# Reading the interface between a minibinder and a ROK family protein

On one side of a ROK family protein from Actinomyces, a long helix runs beside a set of beta strands, forming a surface rich in alanine, valine and leucine. Loops border it, some carrying prolines and one crowded with charged residues. This was the surface covered by an 84-residue helical minibinder, whose second helix supplied most of the contact.

Target sequence: MGHPADLSECSRPKGRAVALGVDVGADGMTAVVSDGRGRVVRSLERPVPEDCRSDGRRLAEEIGGAVASLCASAVDELADEGKDRTAQAPALIVGVCVPGVVDEDRGQICRSAALGLQDVPLASHVSRFLPVPAESAKVLLYQDARCGAWAESRWGAGGASCLYLSIGKSIASAVLLDGVPAPGGDRAGQVGQVLVSDPDWSGERARLEDVASVDAMVGRYTAGIVDDSAASLNSSDGFSTGGTGFSASGLESLLSAMRSGDREARRVWDTGLDALADLIARGAGLLGPLDVVVSSELTRAGEAVFLEPLRGRVADLMAGLSAPSLLPARLGKTGSALGASGRALEDWQ

Starting binder sequence: SEDAKEVQRKLRKARELYNRAKKTGKLSKEEYQELFQIFVELFLIAFLDVVNSEMTKDDIEFLKSLGKFLLEFGKRKGYKPFPA

A model of the two together, with the target as the first chain:
């Protein structure tokens, strides 16, 4: 049994800090302020303006604006629960996470296709747009899937060792071993970029994320029904919906079509799941059957439509070997931002 | 203490700028940036020290009003909370 003092201190104590996290994607950003124990105290979402594409300083300015706005709105969450005050002025710690290839040690985006950026010292740029003096703040930059994995491992679905799989506009992954993102360099986890057989064009290859991401499956289905309409000579009829919102979200349209027996919707879904199962089975072959935490809007389809068929496919591919457990992520849309804040606080300490 | 004096100095400066801006509707870009920075510094302290002998309940209510004001005023004027 360890003495608390023995467990609590290997180095000198750090001062006090408030941890924020900002998860930046192509469609927008999510910022959170955390209590340091896995609770999101306040969050906000805001768009990423088009002029931030290919402009790392403009993006940094927008991130700084989001941080400032979060602080201004988070003041409403101040509770009346007391704590002893300390003499040290608190630091503002900001973890930023982005898609793509990130040199986390240097705080630089090496390449982010989603953001249109290459070779951007984003952590340094953001530090210049914070509403506090530079010596009162620290900005750290992370890869977004690694932050999602880190947070799920500590406060969500995953254990200390897991494979985190993010399926959204793109596909990315992270492996955690004993609570730490596995080494493999800045390029590790880019599984969506790997070529697989193209289920829509025999003999061709496509990126995994162009087969099985949410946006890819919606786009594949949409392309398929346009082709069917052309074959049935519907090109001259125009759109029969007459200028209304033509459908629910693209994913909802795909799922509704599947429920009504649409064969193209079923084919797109099934081939997407086949590609995901192949990835997961090969991962289990390399890593052992680590729990797989799946973060995706695809879970909105329900267990019977998404995760259960995926588990069945994986089990079949494992051919009697132990199949990994597939768990839905628990932290939701703020999970990566929460992970960025938690990693930043730990790394600052 | 010196830390207590610094918190009180920040509160006095923030109240001065806030009250003048509320009364006159005027706040320069530089004054807005200064006020926002003071706000964040006080917020960080309050976030970690919910009950603090240096900040009263009235001071916490002021910070809530100030946060709302900074967001609304900045949006209306197109001001940024930091030098660009």
């Amino acid at each position: 049994m360890g003495h608390p003092a023995d467990l609590s201190e290997c180095s000198r104590p750090k001062g006090r800090a408030v941890a924020l996290g900002v998860d930046v994607g192509a469609d927008g950003m999510t910022a959170v302020v955390s209590d340091g124990r896995g609770r999101v105290v306040r969050s906000l979402e805001r768009p990423v303006p088009e002029d931030c594409r290919s402009d790392g300083r403009r993006l940094a300015e927008e991130i700084g604006g989001a941080v400032a706005s979060l602080c201004a709105s988070a003041v409403d969450e101040l509770a009346d629960e007391g704590k002893d005050r300390t003499a040290q002025a608190p630091a503002l710690i900001v973890g930023v996470c982005v898609p793509g290839v990130v040199d986390e040690d240097r705080g630089q985006i090496c390449r982010s296709a989603a953001l249109g950026l290459q070779d951007v010292p984003l952590a340094s740029h953001v530090s210049r747009f914070l509403p506090v003096p530079a010596e009162s703040a620290k900005v750290l930059l992370y890869q977004d899937a690694r932050c999602g994995a880190w947070a799920e491992s500590r406060w969500g679905a995953g254990g200390a060792s897991c494979l985190y799989l993010s399926i959204g506009k793109s596909i990315a992954s992270a492996v955690l071993l004993d609570g730490v993102p596995a080494p493999g360099g800045d390029r590790a986890g880019q599984v969506g970029q790997v070529l697989v057989s193209d289920p829509d064009w025999s003999g061709e290859r496509a990126r995994l994320e162009d087969v099985a991401s949410v946006d890819a499956m919606v786009g594949r289905y949409t392309a398929g029904i346009v082709d069917d309409s052309a074959a049935s000579l519907n090109s001259s009829d125009g759109f029969s919906t007459g200028g209304t919102g033509f459908s629910a979200s693209g994913l909802e349209s795909l799922l509704s079509a599947m429920r009504s027996g649409d064969r193209e919707a079923r084919r797109v879904w099934d081939t997407g799941l086949d590609a995901l199962a192949d990835l997961i089975a090969r991962g289990a072959g390399l890593l052992g059957p680590l729990d797989v935490v799946v973060s995706s809007e695809l879970t909105r389809a329900g267990e019977a439509v998404f995760l259960e068929p995926l588990r069945g496919r994986v089990a079949d591919l494992m051919a009697g070997l132990s199949a990994p457990s597939l768990l839905p992520a628990r932290l939701g849309k703020t999970g990566s931002a929460l992970g960025a804040s938690g990693r930043a606080l730990e790394d600052w300490q | 203490s010196e830390d207590a004096k610094e918190v009180q100095r920040k509160l006095r400066k923030a109240r001065e700028l806030y009250n003048r801006a509320k009364k006159t509707g005027k706040l320069s870009k530089e004054e807005y940036q200064e006020l926002f920075q003071i706000f964040v510094e006080l917020f960080l302290i309050a976030f970690l020290d919910v009950v603090n002998s240096e900040m009263t309940k009235d001071d916490i209510e002021f910070l809530k009003s100030l946060g709302k004001f900074l967001l609304e005023f900045g949006k209306r004027k197109g001001y940024k909370p930091f030098p660009a």

A script chose the mutations, and each mutant was built on and compared with the current lead, meaning the best design up to that point. Every structure and binding effect described here was predicted by computation rather than measured.

## 1. F47I + F82I

The double mutant F47I + F82I was predicted to bind worse than the starting design. In the binder's second helix, Phe47 had rested against target Val18, Val33, Val41 and Leu78. Isoleucine kept Val18 and Leu78 and picked up Glu77, but fell short of Val33 and Val41.

In the binder's tail, Phe82 had lain across target Glu61, Gly64, Gly65, Phe129 and Leu130, whereas Ile82 met only Phe129 and Pro131. Glycines leave a flat patch on a helix that probably suits a ring better than a branched side chain. Either mutation could have contributed, and the starting design remained the current lead.

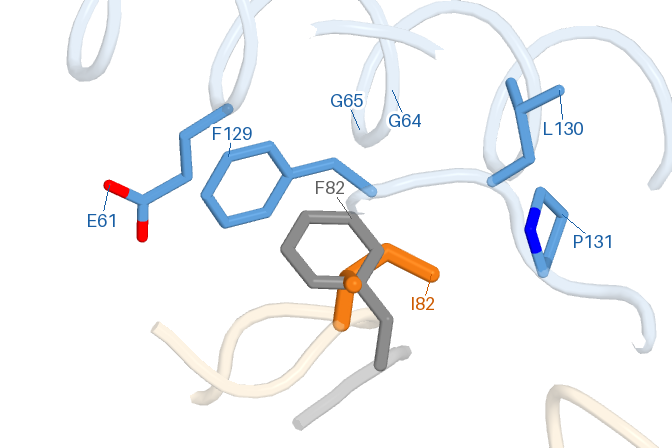
F82I, with the old side chain in gray, the new one in orange, and target residues including Gly64, Gly65, Phe129 and Pro131 in blue. Dashes in these pictures mark polar contacts in a single prediction; the description keeps to bonds found in a majority of the models.

## 2. L44F

L44F was predicted to impair binding severely. Leu44, in the binder's second helix, had nestled among target Val18, Pro90 and Leu92. Phenylalanine retained those neighbors and added Cys71, so lost contacts did not explain the result. The rigid ring may simply have been too bulky for the space, and the mutation was dropped.

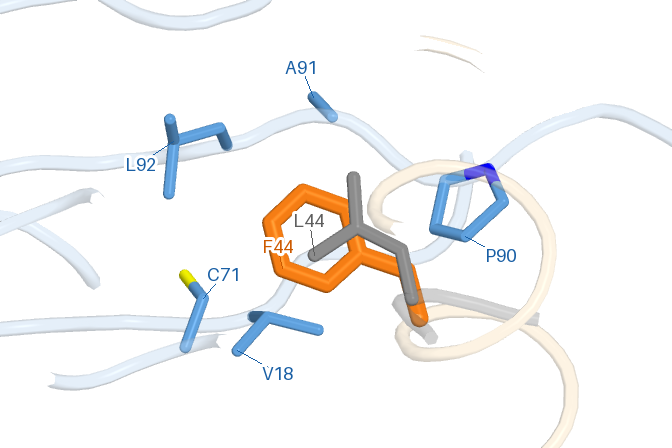
L44F among target Val18, Cys71, Pro90, Ala91 and Leu92.

## 3. F47K

F47K scored far below the current lead. The binder's new lysine still touched target Val18 and Leu78 and formed a salt bridge with Glu81, but it gave up Val33 and Val41. Binder Asp3 also lost touch with target Ala87. A salt bridge near solvent was apparently poor compensation for a ring covering nonpolar strand residues, and Phe47 stayed.

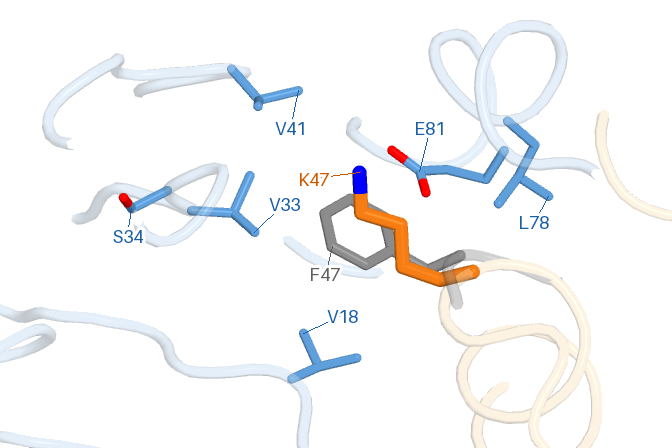
F47K beside target Val18, Val33, Val41, Leu78 and Glu81.

## 4. D3P

D3P was predicted to improve binding. Asp3, at the beginning of the binder's first helix, had leaned on target Ala87, while proline made no lasting contact with the target. The contacts therefore offered no explanation, although shedding a charge beside the target's loop may have helped. This mutant became the current lead.

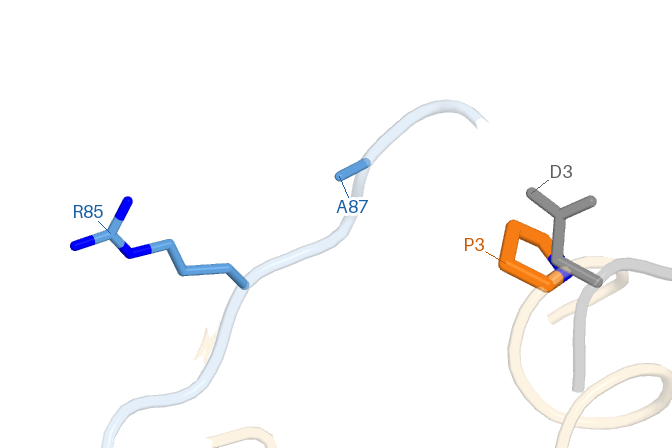
D3P near target Arg85 and Ala87.

## 5. P3L + L44M

P3L + L44M scored above the current lead. Where binder Pro3 had stood clear of the target, leucine grazed target Thr86 and Ala87. Binder Met44 preserved the contacts of Leu44 with target Val18, Pro90 and Leu92 and extended to Ala91. In the loop after the second helix, binder Asn52 gained a hydrogen bond to the backbone of target Arg85.

Methionine is nonpolar, unbranched and flexible, which could let it follow the contours of a tight site. Because the mutations arrived together, neither could be credited alone. Both were carried forward.

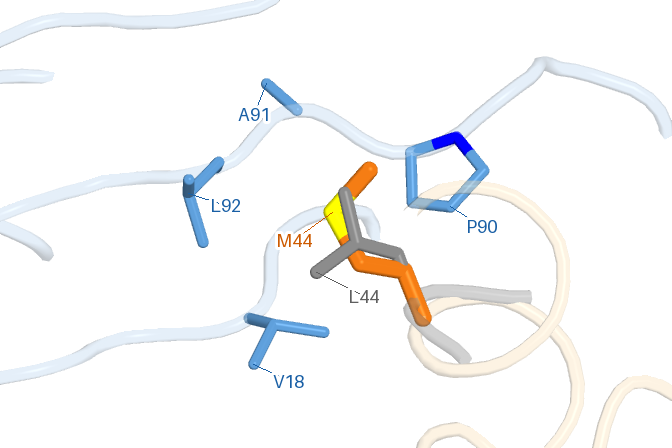
L44M among target Val18, Pro90, Ala91 and Leu92.

## 6. F39L + N52D

The pair F39L + N52D was predicted to be roughly neutral. Phe39, in the binder's second helix, had spanned Cys71, Ala72 and Val75 on the target helix, and leucine reached only Ala72. Binder Asp52 lost the hydrogen bond that asparagine had made to the target's Arg85 backbone, and binder Met44 slipped away from target Ala91.

Meanwhile, binder Leu3, Phe36 and Val50 found new contacts with target Ala89, Ala72 and Ala87, respectively. These may have offset the losses, or the lost contacts may have mattered little. Neither mutation was kept.

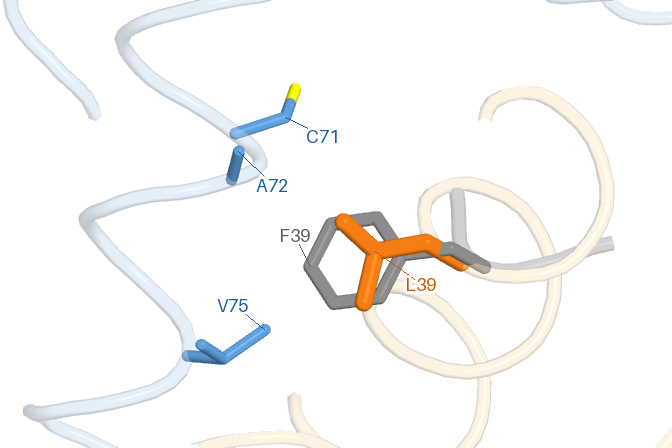
F39L facing target Cys71, Ala72 and Val75.

## 7. F36L + L48Y

F36L + L48Y was predicted to be strongly deleterious. Both positions lay in the binder's second helix. Leu36 maintained the phenylalanine's contact with target Ala68 and added Pro131. Binder Leu48 had fitted against target Arg16, Ala17, Val18 and Pro90, but tyrosine held on to Arg16 alone.

Binder Ile45 and Phe82 also parted from target Pro90 and Leu130, respectively, though binder Asn52 gained hydrogen bonds to the target backbone at Asp84 and Thr86. A tyrosine too large for the leucine's niche was a plausible cause, but the pairing left that unproven. The current lead stood.

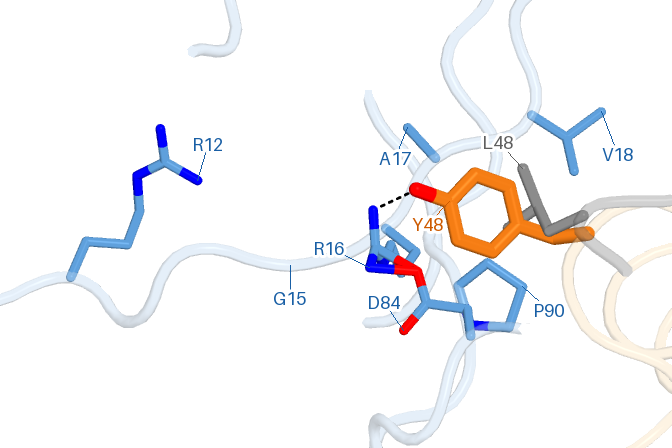
L48Y with target residues including Arg16, Ala17, Val18 and Pro90.

## 8. M44R

With M44R, the design was predicted to bind far worse. Like methionine, the binder's arginine touched target Val18, Pro90 and Leu92, and it even formed a hydrogen bond to the Pro90 backbone, but it missed Ala91. Binder Asn52 lost its bond to target Arg85, and binder Phe82 its contact with target Leu130.

Burying a large charged group among nonpolar residues probably cost much more than a hydrogen bond could repay. Met44 was retained.

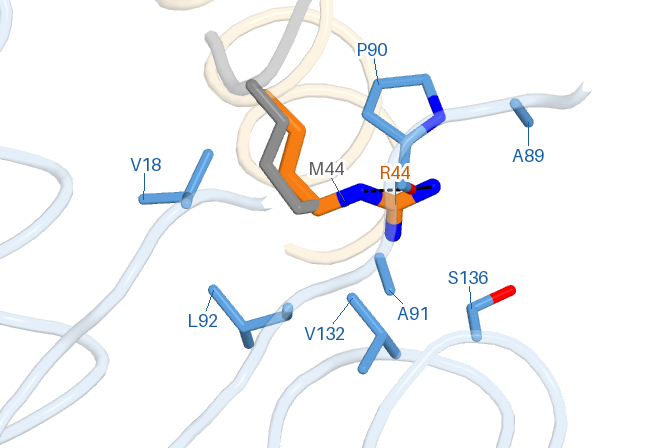
M44R surrounded by target residues including Val18, Pro90, Ala91 and Leu92.

## 9. F43Y + P81M

F43Y + P81M scored far below the current lead and was set aside. In the second helix, binder Phe43 had sat against target Cys71, Ala74, Val75 and Leu78, while Pro81 in the binder's tail had touched target Ala68.

The mutant could not be placed reliably on the target, so its contacts were unknown. Tyrosine might have pushed a hydroxyl into a nonpolar site, or the loss of proline might have loosened the tail.

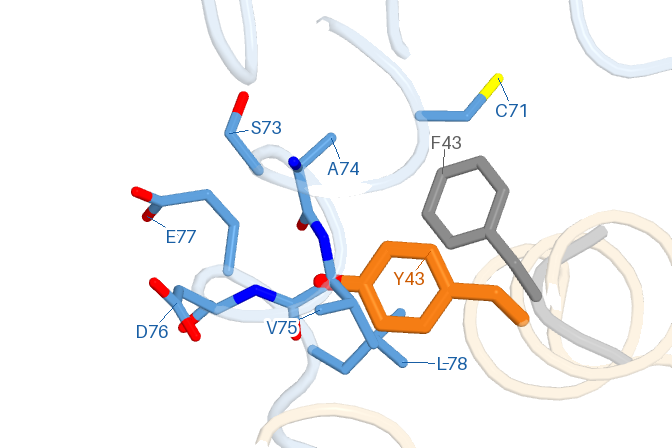
F43Y, with the mutant overlaid on the earlier design's pose, beside target Cys71, Ala74, Val75 and Leu78.

## 10. Q37R

Q37R left predicted binding essentially unchanged. Gln37, in the binder's second helix, had lain alongside target Val132 and Pro133, and arginine touched only Pro133. This position seemed open enough to accept another long polar side chain, with no evident partner for the added charge. The current lead kept its glutamine.

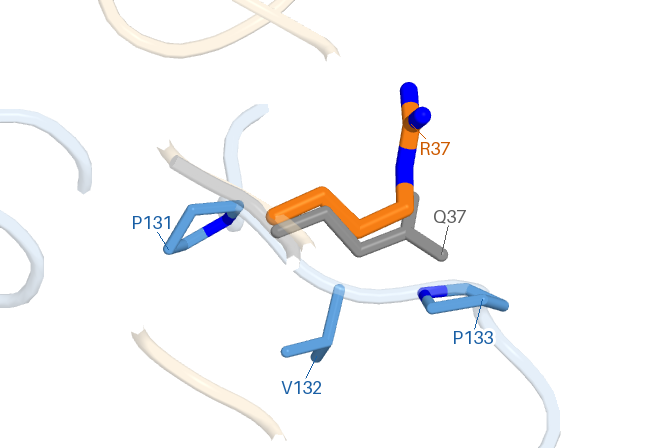
Q37R next to target Pro131, Val132 and Pro133.

## 11. L48D

L48D was predicted to impair binding. The binder's aspartate formed a salt bridge with target Arg16 but abandoned Ala17, Val18 and Pro90, which leucine had covered. Nearby, binder Met44 lost target Pro90 and Ala91, and binder Ile45 also lost Pro90.

Binder Leu3 and Val50 gained contacts with target Ala89 and Arg16, respectively, but the thinner nonpolar cover around Pro90 likely mattered more. The mutation was not adopted.

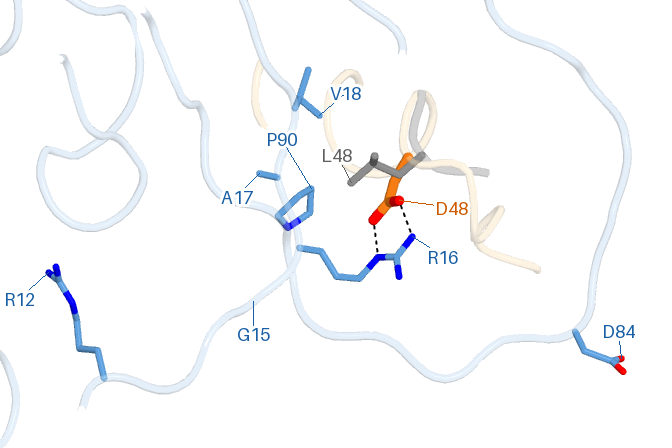
L48D near target Arg16, Ala17, Val18 and Pro90.

## 12. L48E

L48E also scored below the current lead. Longer than aspartate by a carbon, the binder's glutamate paired with target Arg16 while still reaching Ala17 and Pro90. It nevertheless lacked leucine's contact with Val18, and binder Met44, Ile45 and Asn52 lost their respective links to target Ala91, Pro90 and Arg85.

Together, the acidic mutants suggested that a snug nonpolar fit was worth more here than a salt bridge. Leu48 remained in place.

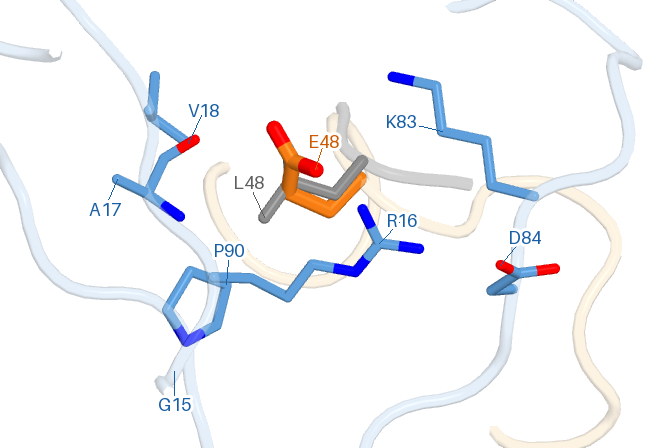
L48E alongside target Arg16, Ala17, Val18 and Pro90.

## 13. F47I

On its own, F47I was predicted to be deleterious. As in the first mutant, the binder's isoleucine touched target Val18 and Leu78 but could not match phenylalanine's reach to Val33 and Val41. Binder Phe43, Met44 and Asn52 also let go of target Leu78, Ala91 and Arg85, respectively.

Isoleucine and lysine had missed the same valines, which implied that the site called for the size and shape of a ring as well as nonpolar character. The current lead was unchanged.

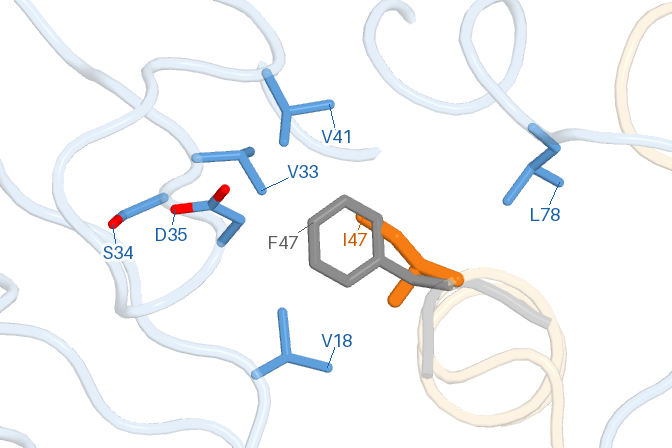
F47I opposite target Val18, Val33, Val41 and Leu78.

## 14. D49G

The D49G mutant was predicted to bind better. Just past the end of the second helix, binder Asp49 had only brushed the target loop from Asp80 to Asp84. Glycine made a backbone-to-backbone hydrogen bond with Asp84. Its neighbors engaged too: binder Val50 met target Thr86, binder Val51 met target Asp84, and binder Asn52 formed a hydrogen bond to the Thr86 backbone.

Removing the aspartate may have eased repulsion from target Asp80, Glu81 and Asp84, and glycine's backbone freedom may have let the loops draw together. The mutation was kept.

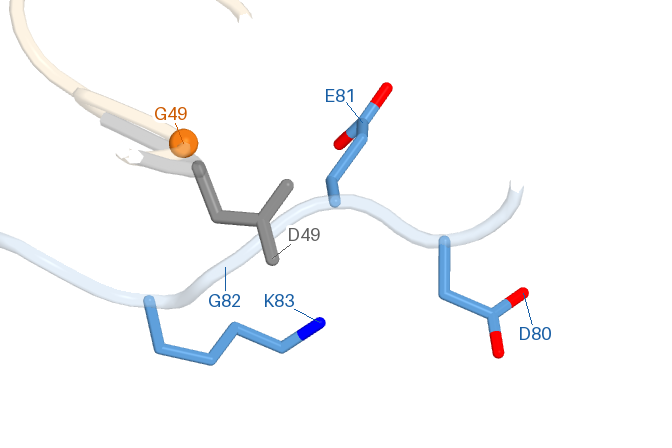
D49G beside target Asp80, Glu81, Gly82 and Lys83.

## The final design and what this target wants

The best design overall differed from the start by D3L + L44M + D49G. It scored far above the starting design, and its interface was predicted with confidence.

Final binder sequence: SELAKEVQRKLRKARELYNRAKKTGKLSKEEYQELFQIFVELFMIAFLGVVNSEMTKDDIEFLKSLGKFLLEFGKRKGYKPFPA

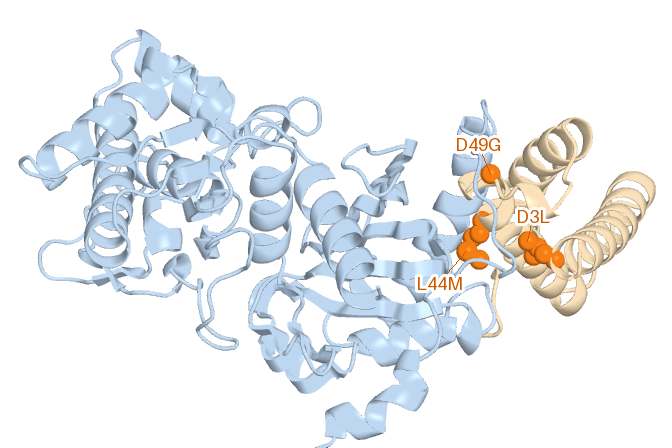
The whole final complex, with the target in pale blue, the binder in pale orange, and side chains that differ from the start as orange spheres.

The predictions favored a nonpolar face on the binder's second helix, closely matched in shape to the target. That meant phenylalanine at position 47 to reach target Val33 and Val41, methionine or leucine at 44 between target Val18, Pro90 and Leu92, and leucine at 48 against target Ala17, Val18 and Pro90. Binder Phe43 and Phe82 covered the target helix and looked worth preserving, although each was changed only alongside another residue.

Around that core, the predictions favored glycine at binder position 49, next to the target's acidic loop, and an uncharged residue over aspartate at position 3. Position 37 tolerated arginine, and positions 39 and 52 tolerated a joint change.

The changes to avoid were charged residues at binder positions 44, 47 and 48, a shorter branched side chain at 47, and an aromatic ring at 44 and possibly 48. At these core positions, no new salt bridge or hydrogen bond was predicted to make up for losing a well-fitted nonpolar side chain.